User: How does this antibody Fv sit on its target, an antibiotic biosynthesis monooxygenase from a Caldilineaceae bacterium?

Target: MTHARFVYVHLQPDKIDNAIALFRHTILPATQEQTGFQGARLLVDRTSAQGVIVTLWESEAAMHATEASGYLGEQLAKLGELFSAPPTRAAYELAISV

Starting design: VH: QVQLQESGPGLVKPSETLSLTCTVSGGSITDLDYSWGWIRQPPGKGLEWIGSILNKEITFYNPSLKSRVTISVDTSKNQFSLKMNSMTAADTAVYYCARKERLESRFSPGRTFVVFDYWGQGTLVTVSS VL: QSALTQPPSVSGAPGQRVAISCTGSSANVGKRRYIHWYQQLPRTAPKLLIYGSSNRASGVPDRFSGSQSGTSASLVITGLQPEDEADYFCQSSDSGHTYPVFGTGTKVTVL

Predicted starting complex, target first:
């Protein structure tokens, strides 16, 4: 069953484009090599400097493996100097997709 | 069509600083789809990545060169530059600038790869007394 | 820094098949890491040839193909032509996925 992880990030206002660039050029290529990866979205609100990293995984086990291995922490560390507050996260079953 | 062209001195004295500039035409250095890199090739040898810059200020450097390399962007001139301190004869090489782009797989829709898709012509830099 | 090992040279007669290997260690490159290939004709800049191990770049003839198994990748040239005489470099990334790593290079000679 496909699962989604939402990572809620709080960016410094002048660092939004840096986060987008890091995601495109370093985080996404590395994430694509993780077992069970099925897709990602980066959503940003430029007014509030809030963002959401959405990743899709073929199973709950595949999603949790990226947390247990330290992979998720490693990727979030790449963005660490861009944060204005620590990120939070939630996970969901993907019930409907179009 | 995007084109990249290196410019700078072809001769540098030992211990001095190399400064090279890459001029980008047919595209914007501020486009978030791309990142920009420097690669060198000693005569008759292989390619060595020097460093890359993303979004004007995020830099990654080859660990073996990091202490003497700076890459920067001048958005008003649509250029990015390489500064390398303490040059020695071992630094004699052709220096290339290049663009990294995200290309989509032809076999797995949505899967993408980041590669050097456009290169400058290269400029030979000789380090000699 | 990780290394990607290639044979220093390979050769073939016109019309023949040559293969170039690119090998990394599992500790440094990863088992499923994608490999890109660049062609460098004499006195020119490198040009992207194959990306993501098997995708041909725009304008690349179908006699060039790439594949990957484990920590090893292969570039194959069939129907070898005189203009294929060049240096060929594979490229991947370091174990942290932060910067590119180039292979040692292979000179292809057309006999």
């Amino acid at each position: 069953m496909t699962h989604a992880r939402f990572v809620y990030v709080h960016l410094q206002p002048d660092k939004i484009d840096n986060a987008i660039a890091l995601f495109r050029h370093t985080i996404l290529p590395a994430t694509q090599e993780q077992t069970g990866f099925q897709g990602a979205r980066l959503l940003v609100d430029r007014t509030s400097a809030q963002g959401v990293i959405v990743t899709l995984w073929e199973s709950e086990a595949a999603m949790h493996a990226t947390e247990a291995s330290g992979y998720l922490g490693e990727q979030l560390a790449k963005l660490g100097e861009l944060f204005s507050a620590p990120p939070t996260r939630a996970a969901y079953e993907l019930a409907i997709s179009v | 069509q995007v084109q990249l062209q290196e410019s700078g001195p072809g001769l540098v004295k030992p211990s001095e600083t190399l400064s090279l500039t890459c001029t980008v035409s047919g595209g914007s250095i501020t486009d978030l789809d791309y990142s920009w890199g420097w690669i060198r090739q000693p005569p008759g040898k292989g390619l060595e990545w020097i460093g890359s810059i993303l979004n004007k200020e995020i830099t990654f450097y080859n660990p073996s060169l990091k202490s003497r390399v700076t890459i920067s962007v001048d958005t008003s001139k649509n250029q990015f530059s390489l500064k390398m301190n303490s040059m020695t004869a071992a630094d004699t090489a052709v220096y290339y600038c290049a663009r990294k782009e995200r290309l989509e797989s032809r076999f797995s829709p949505g899967r993408t790869f980041v590669v050097f898709d456009y290169w400058g012509q290269g400029t030979l830099v000789t380090v000699s007394s | 820094q990780s290394a990607l090992t290639q044979p220093p040279s390979v050769s073939g007669a016109p019309g023949q098949r040559v293969a170039i290997s690119c090998t990394g260690s599992s500790a440094n490159v990863g088992k499923r890491r994608y490999i890109h290939w660049y062609q460098q004709l004499p006195r020119t800049a490198p040009k992207l040839l194959i990306y993501g191990s098997s995708n041909r770049a725009s304008g690349v003839p179908d006699r060039f193909s790439g594949s990957q198994s484990g920590t090893s990748a292969s570039l194959v040239i069939t129907g070898l032509q005189p203009e294929d005489e060049a240096d060929y470099f594979c490229q991947s990334s370091d174990s942290g996925h932060t910067y590119p790593v180039f292979g040692t290079g292979t000179k292809v000679t057309v006999l």

Model: All structures and binding changes here are computed, and none is confirmed by measurement. Numbering runs sequentially along each chain.

The Fv grips a helical stretch from target D17 to E33. Heavy-chain L32, L54, I58 and F60 cover target I20, A21, L22 and T26, while heavy-chain N55 and E57 hydrogen-bond to target N18. Heavy-chain D33 forms a salt bridge with target R24, and light-chain Y34 and H97 meet target E33.

User: Is the candidate with heavy-chain R102N and light-chain R33Y/G96S likely to gain or lose affinity?

Model: It is predicted to lose a great deal. Heavy-chain R102 sits near the like-charged target R24, and light-chain R33 and G96 only graze the target. No reliable pose emerges, so the contacts cannot explain the loss.

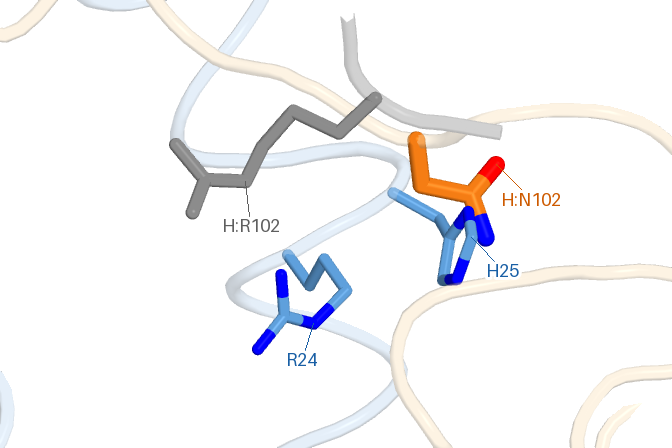
Heavy-chain R102N beside target R24 and H25, with the old side chain gray, the new one orange and the target blue. Only one of the repeated predictions is pictured each time, with dashes for its possible hydrogen bonds; only those that persist from model to model count as bonds in the text.

User: Predict the consequence of heavy-chain I58Y with light-chain Y34I.

Model: Much weaker engagement is expected, with no dependable pose. Heavy-chain I58 rests against target N18 and L22, where tyrosine may be too bulky. The light-chain replacement also removes a ring lying against target E33.

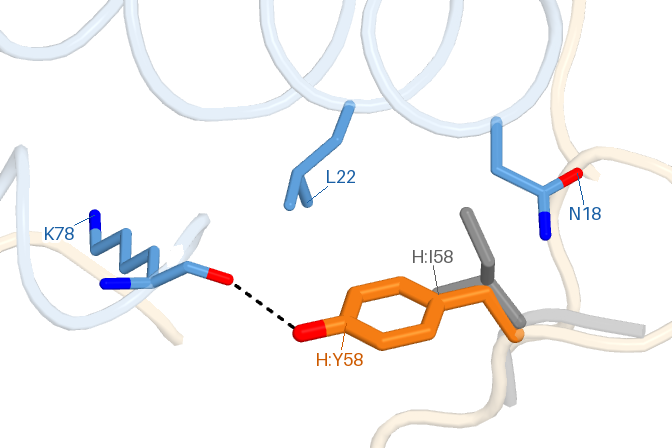
Heavy-chain I58Y with target N18, L22 and K78.

User: How does heavy-chain S35N/E57L/R111Y affect the favourability of binding?

Model: It falls sharply in the prediction, leaving the pose uncertain. Heavy-chain S35 hydrogen-bonds to target H25, and heavy-chain R111 brushes target Q32. Leucine cannot reproduce heavy-chain E57's salt bridge to target K15 or its hydrogen bond to N18.

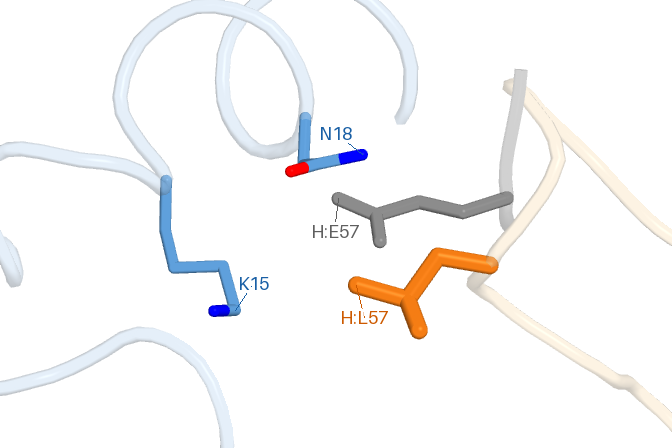
Heavy-chain E57L with target K15 and N18.

User: Would you expect heavy-chain D33N/E57G to help?

Model: No, it is predicted to hinder binding severely, and no clear pose forms. Both replacements remove an acid, plausibly costing the salt bridges to target R24 and K15.

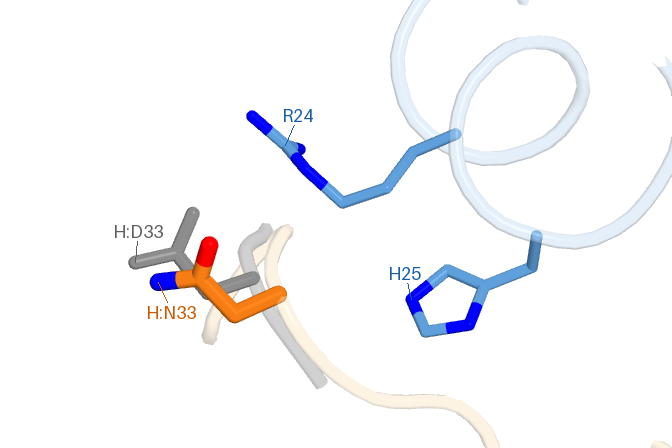
Heavy-chain D33N with target R24 and H25.

User: Assess heavy-chain E57L with light-chain R33K.

Model: A large affinity loss is predicted, without a trustworthy pose. The light-chain replacement keeps its charge and alters only a marginal contact with target E33. That makes losing heavy-chain E57's polar bonds the likelier cause, though it is not isolated.

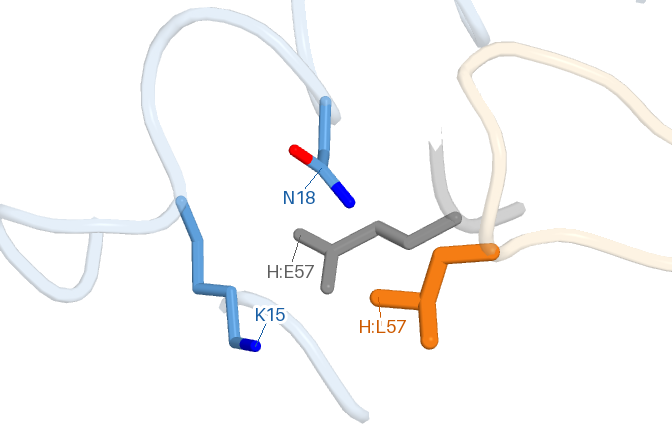
Heavy-chain E57L beside target K15 and N18.

User: What follows from heavy-chain F60D with light-chain Y34F?

Model: Engagement is predicted to be far weaker, with the pose unresolved. Aspartate puts a charge where heavy-chain F60 covers target L22 and T26, probably a poor match. The light-chain ring beside target E33 loses only its hydroxyl.

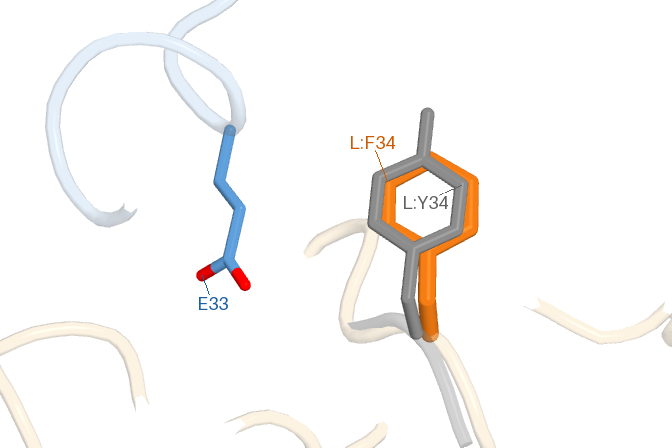
Light-chain Y34F with target E33.

User: Does binding become more or less favourable with heavy-chain L32D/K100Q?

Model: Far less, by prediction, and no convincing pose remains. Heavy-chain L32 lies against target D17 and I20, so aspartate would face a like charge and a hydrophobic side chain. Heavy-chain K100 only skims target H25.

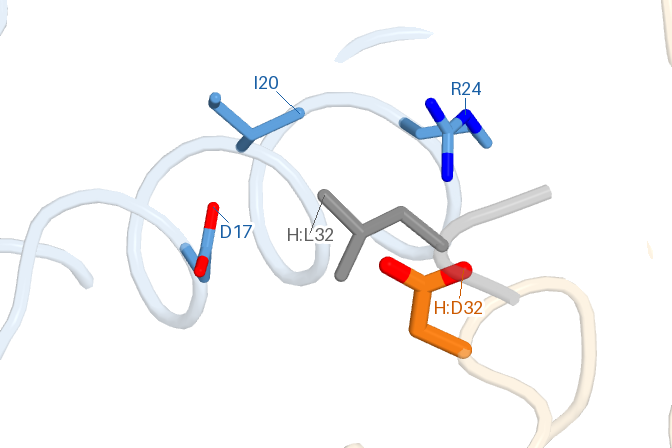
Heavy-chain L32D with target D17, I20 and R24.

User: Should heavy-chain L32W with light-chain R33Y/G96L help?

Model: No, predicted binding suffers badly and the pose is unclear. Tryptophan may overfill leucine's place beside target D17 and I20, but the light-chain replacements also add bulk at the edge of the interface.

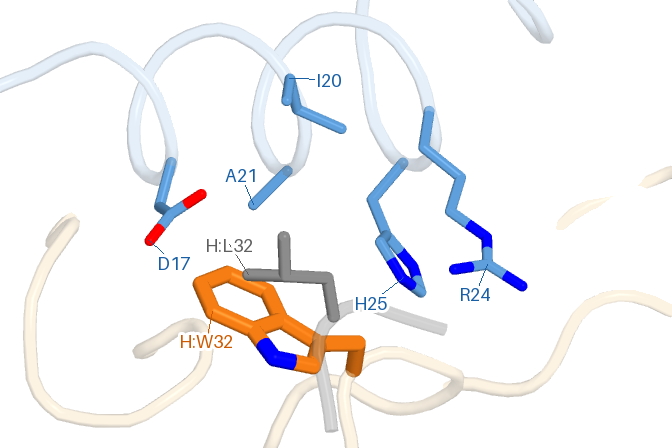
Heavy-chain L32W with target D17, I20, A21, R24 and H25.

User: Does affinity rise or fall with heavy-chain G110R and light-chain H97Q?

Model: Neither; predicted affinity roughly holds. The arginine reaches target Q38, while the glutamine trades histidine's contacts with target A30 and E33 for P29. Heavy-chain R111 gains a salt bridge to target E33, but heavy-chain F60 leaves target L22. Gains and losses seem to cancel, and the starting design remains the best design so far.

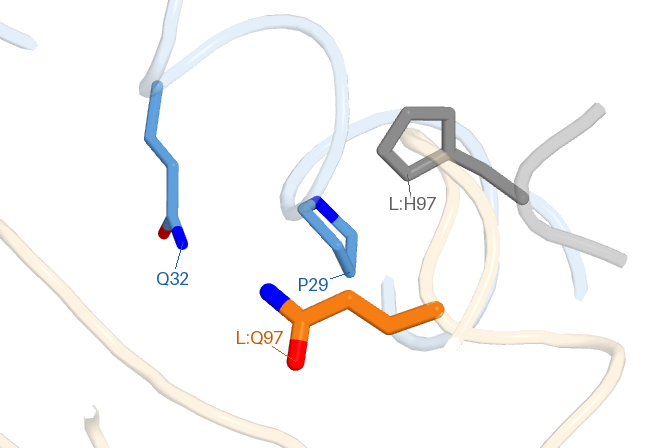
Light-chain H97Q with target P29 and Q32.

User: Predict the effect of heavy-chain D33L/N55S.

Model: Much weaker engagement is expected, with no settled pose. Leucine cannot keep the salt bridge to target R24, and serine shortens a side chain that touches target D17 and bonds to N18. Either could matter.

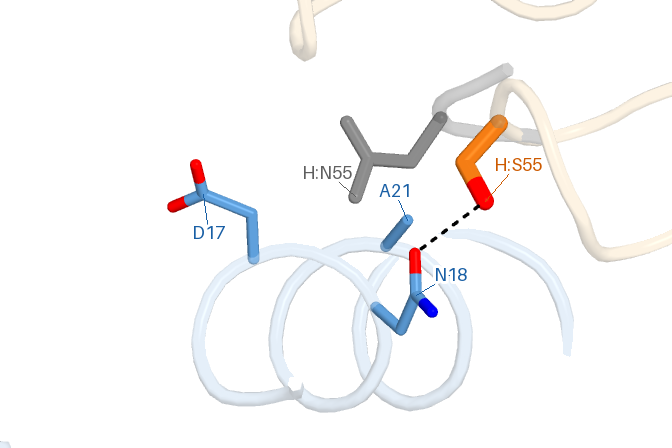
Heavy-chain N55S with target D17, N18 and A21.

User: How is favourability affected by heavy-chain R102W with light-chain K31A?

Model: It goes up in the prediction, making this the best design so far. Tryptophan lies against target R24, probably exchanging charge repulsion for the contact an aromatic face offers arginine. Light-chain G96 also gains a backbone hydrogen bond to target K78. Light-chain position 31 has no steady contact before or after, though its contribution cannot be excluded.

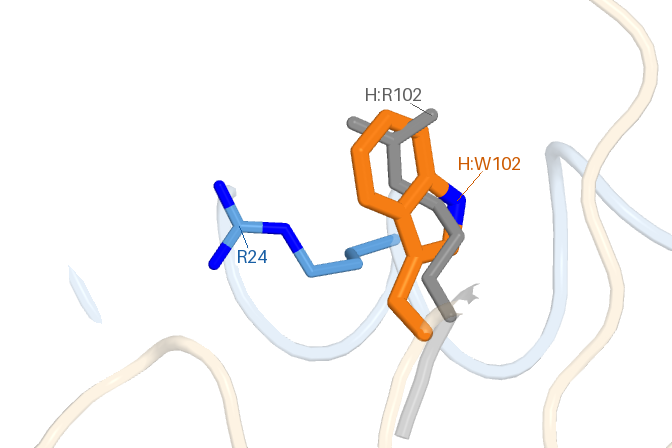
Heavy-chain R102W with target R24.

User: Would adding heavy-chain S108I/V114D help?

Model: Yes, it is predicted to help, and both replacements are kept. Heavy-chain position 108 makes no lasting contact either way. Aspartate gives up valine's packing on target H25 and only grazes R24, H25 and P29, though its charge may suit R24. Heavy-chain L32 gains packing on target I20 and a backbone hydrogen bond to H25.

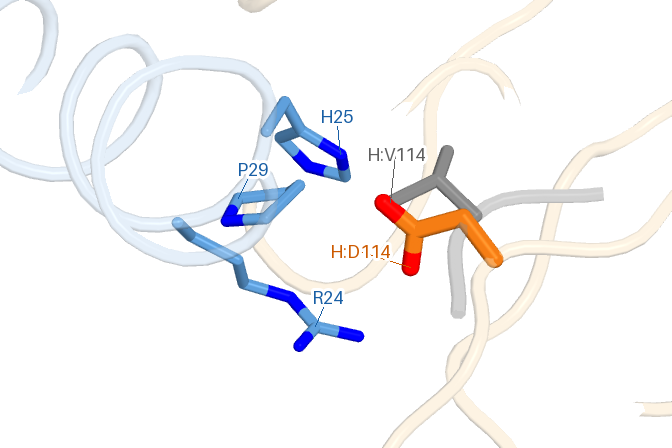
Heavy-chain V114D with target R24, H25 and P29.

User: Assess heavy-chain N55S with light-chain G96L on that design.

Model: Predicted affinity drops steeply. Serine keeps the hydrogen bond to target N18 but loses D17, while leucine reaches target E74. Light-chain R33 and T98 lose their packing on target E33 and T26, so the added bulk may be displacing the light chain. Neither replacement is kept.

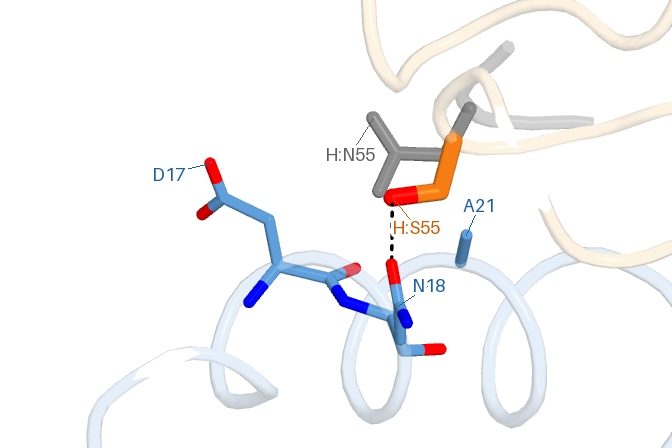
Heavy-chain N55S beside target D17, N18 and A21.

User: What does heavy-chain L54I/E101T/P109R do to engagement?

Model: It is predicted to strengthen it, giving a new best design so far. Isoleucine keeps target A21 and H25 and adds L22, suggesting a closer hydrophobic fit. Threonine just reaches target R24, and arginine, like the proline before it, has no steady contact. The credit cannot be divided among them.

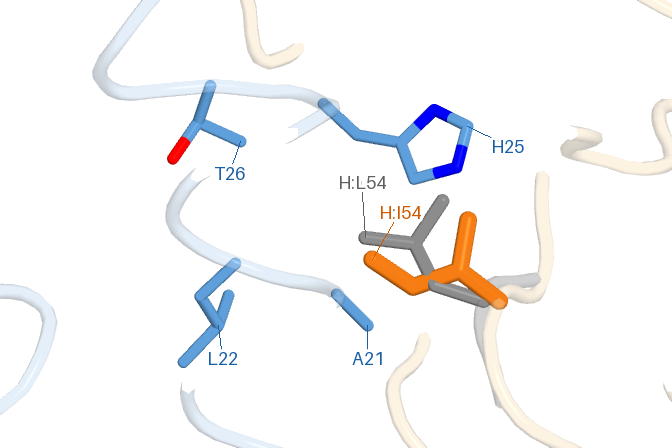
Heavy-chain L54I with target A21, L22, H25 and T26.

User: How does favourability respond to heavy-chain F60L/R111Q?

Model: The computed fall is large. Leucine loses target L22 and scarcely reaches T26, while glutamine loosens the contact with target Q32. Heavy-chain L32 and N55 also lose target I20 and D17, respectively. Both new side chains may be too short.

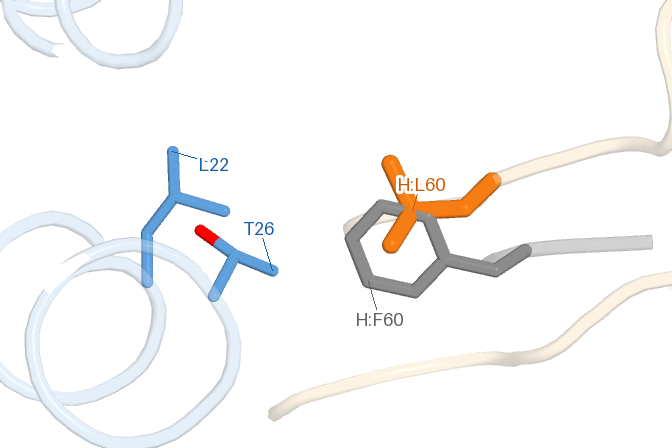
Heavy-chain F60L with target L22 and T26.

User: Would you expect heavy-chain L32I/T101I to help?

Model: No, it is predicted to hinder engagement. Heavy-chain I32 keeps target I20 and the backbone bond to H25 but loses D17, perhaps because it branches closer to the backbone. Heavy-chain I101 loses threonine's faint contact with target R24.

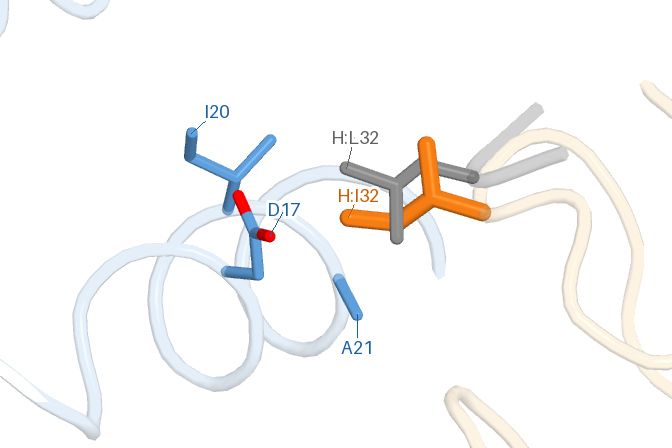
Heavy-chain L32I with target D17, I20 and A21.

User: Which design is best overall?

Model: The one carrying heavy-chain L54I/E101T/R102W/S108I/P109R/V114D and light-chain K31A. It is predicted to bind far better than the start, with a well-defined interface.

Final design: VH: QVQLQESGPGLVKPSETLSLTCTVSGGSITDLDYSWGWIRQPPGKGLEWIGSIINKEITFYNPSLKSRVTISVDTSKNQFSLKMNSMTAADTAVYYCARKTWLESRFIRGRTFDVFDYWGQGTLVTVSS VL: QSALTQPPSVSGAPGQRVAISCTGSSANVGARRYIHWYQQLPRTAPKLLIYGSSNRASGVPDRFSGSQSGTSASLVITGLQPEDEADYFCQSSDSGHTYPVFGTGTKVTVL

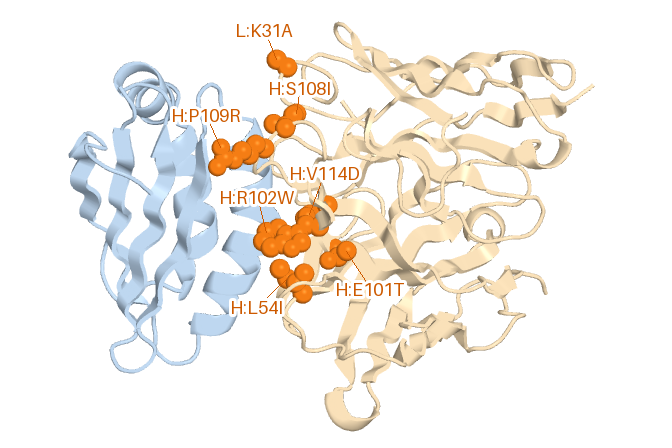
The final complex, with the target pale blue, the binder pale orange and the replaced side chains as orange spheres.

User: What does this target want from a binder?

Model: The predictions favor close hydrophobic cover of target I20, A21, L22 and T26, supplied by heavy-chain L32, I54, I58 and F60. They favor polar partners for target N18, here heavy-chain N55 and E57. Target R24 suits an aromatic face and an acid: in the final design, heavy-chain W102 lies against it and D114 forms the salt bridge. Farther along, heavy-chain R111 and T112 hold target Q32, light-chain R33 and H97 bond to target E33, and the light-chain G96 backbone meets target K78.

With the caveat that every candidate combines replacements, the predictions argue against a positive charge beside target R24, acids on the hydrophobic patch, and removing the acids at heavy-chain 33 or 57. They also discourage shrinking heavy-chain N55 or F60, reshaping heavy-chain L32, and enlarging heavy-chain I58 or light-chain G96.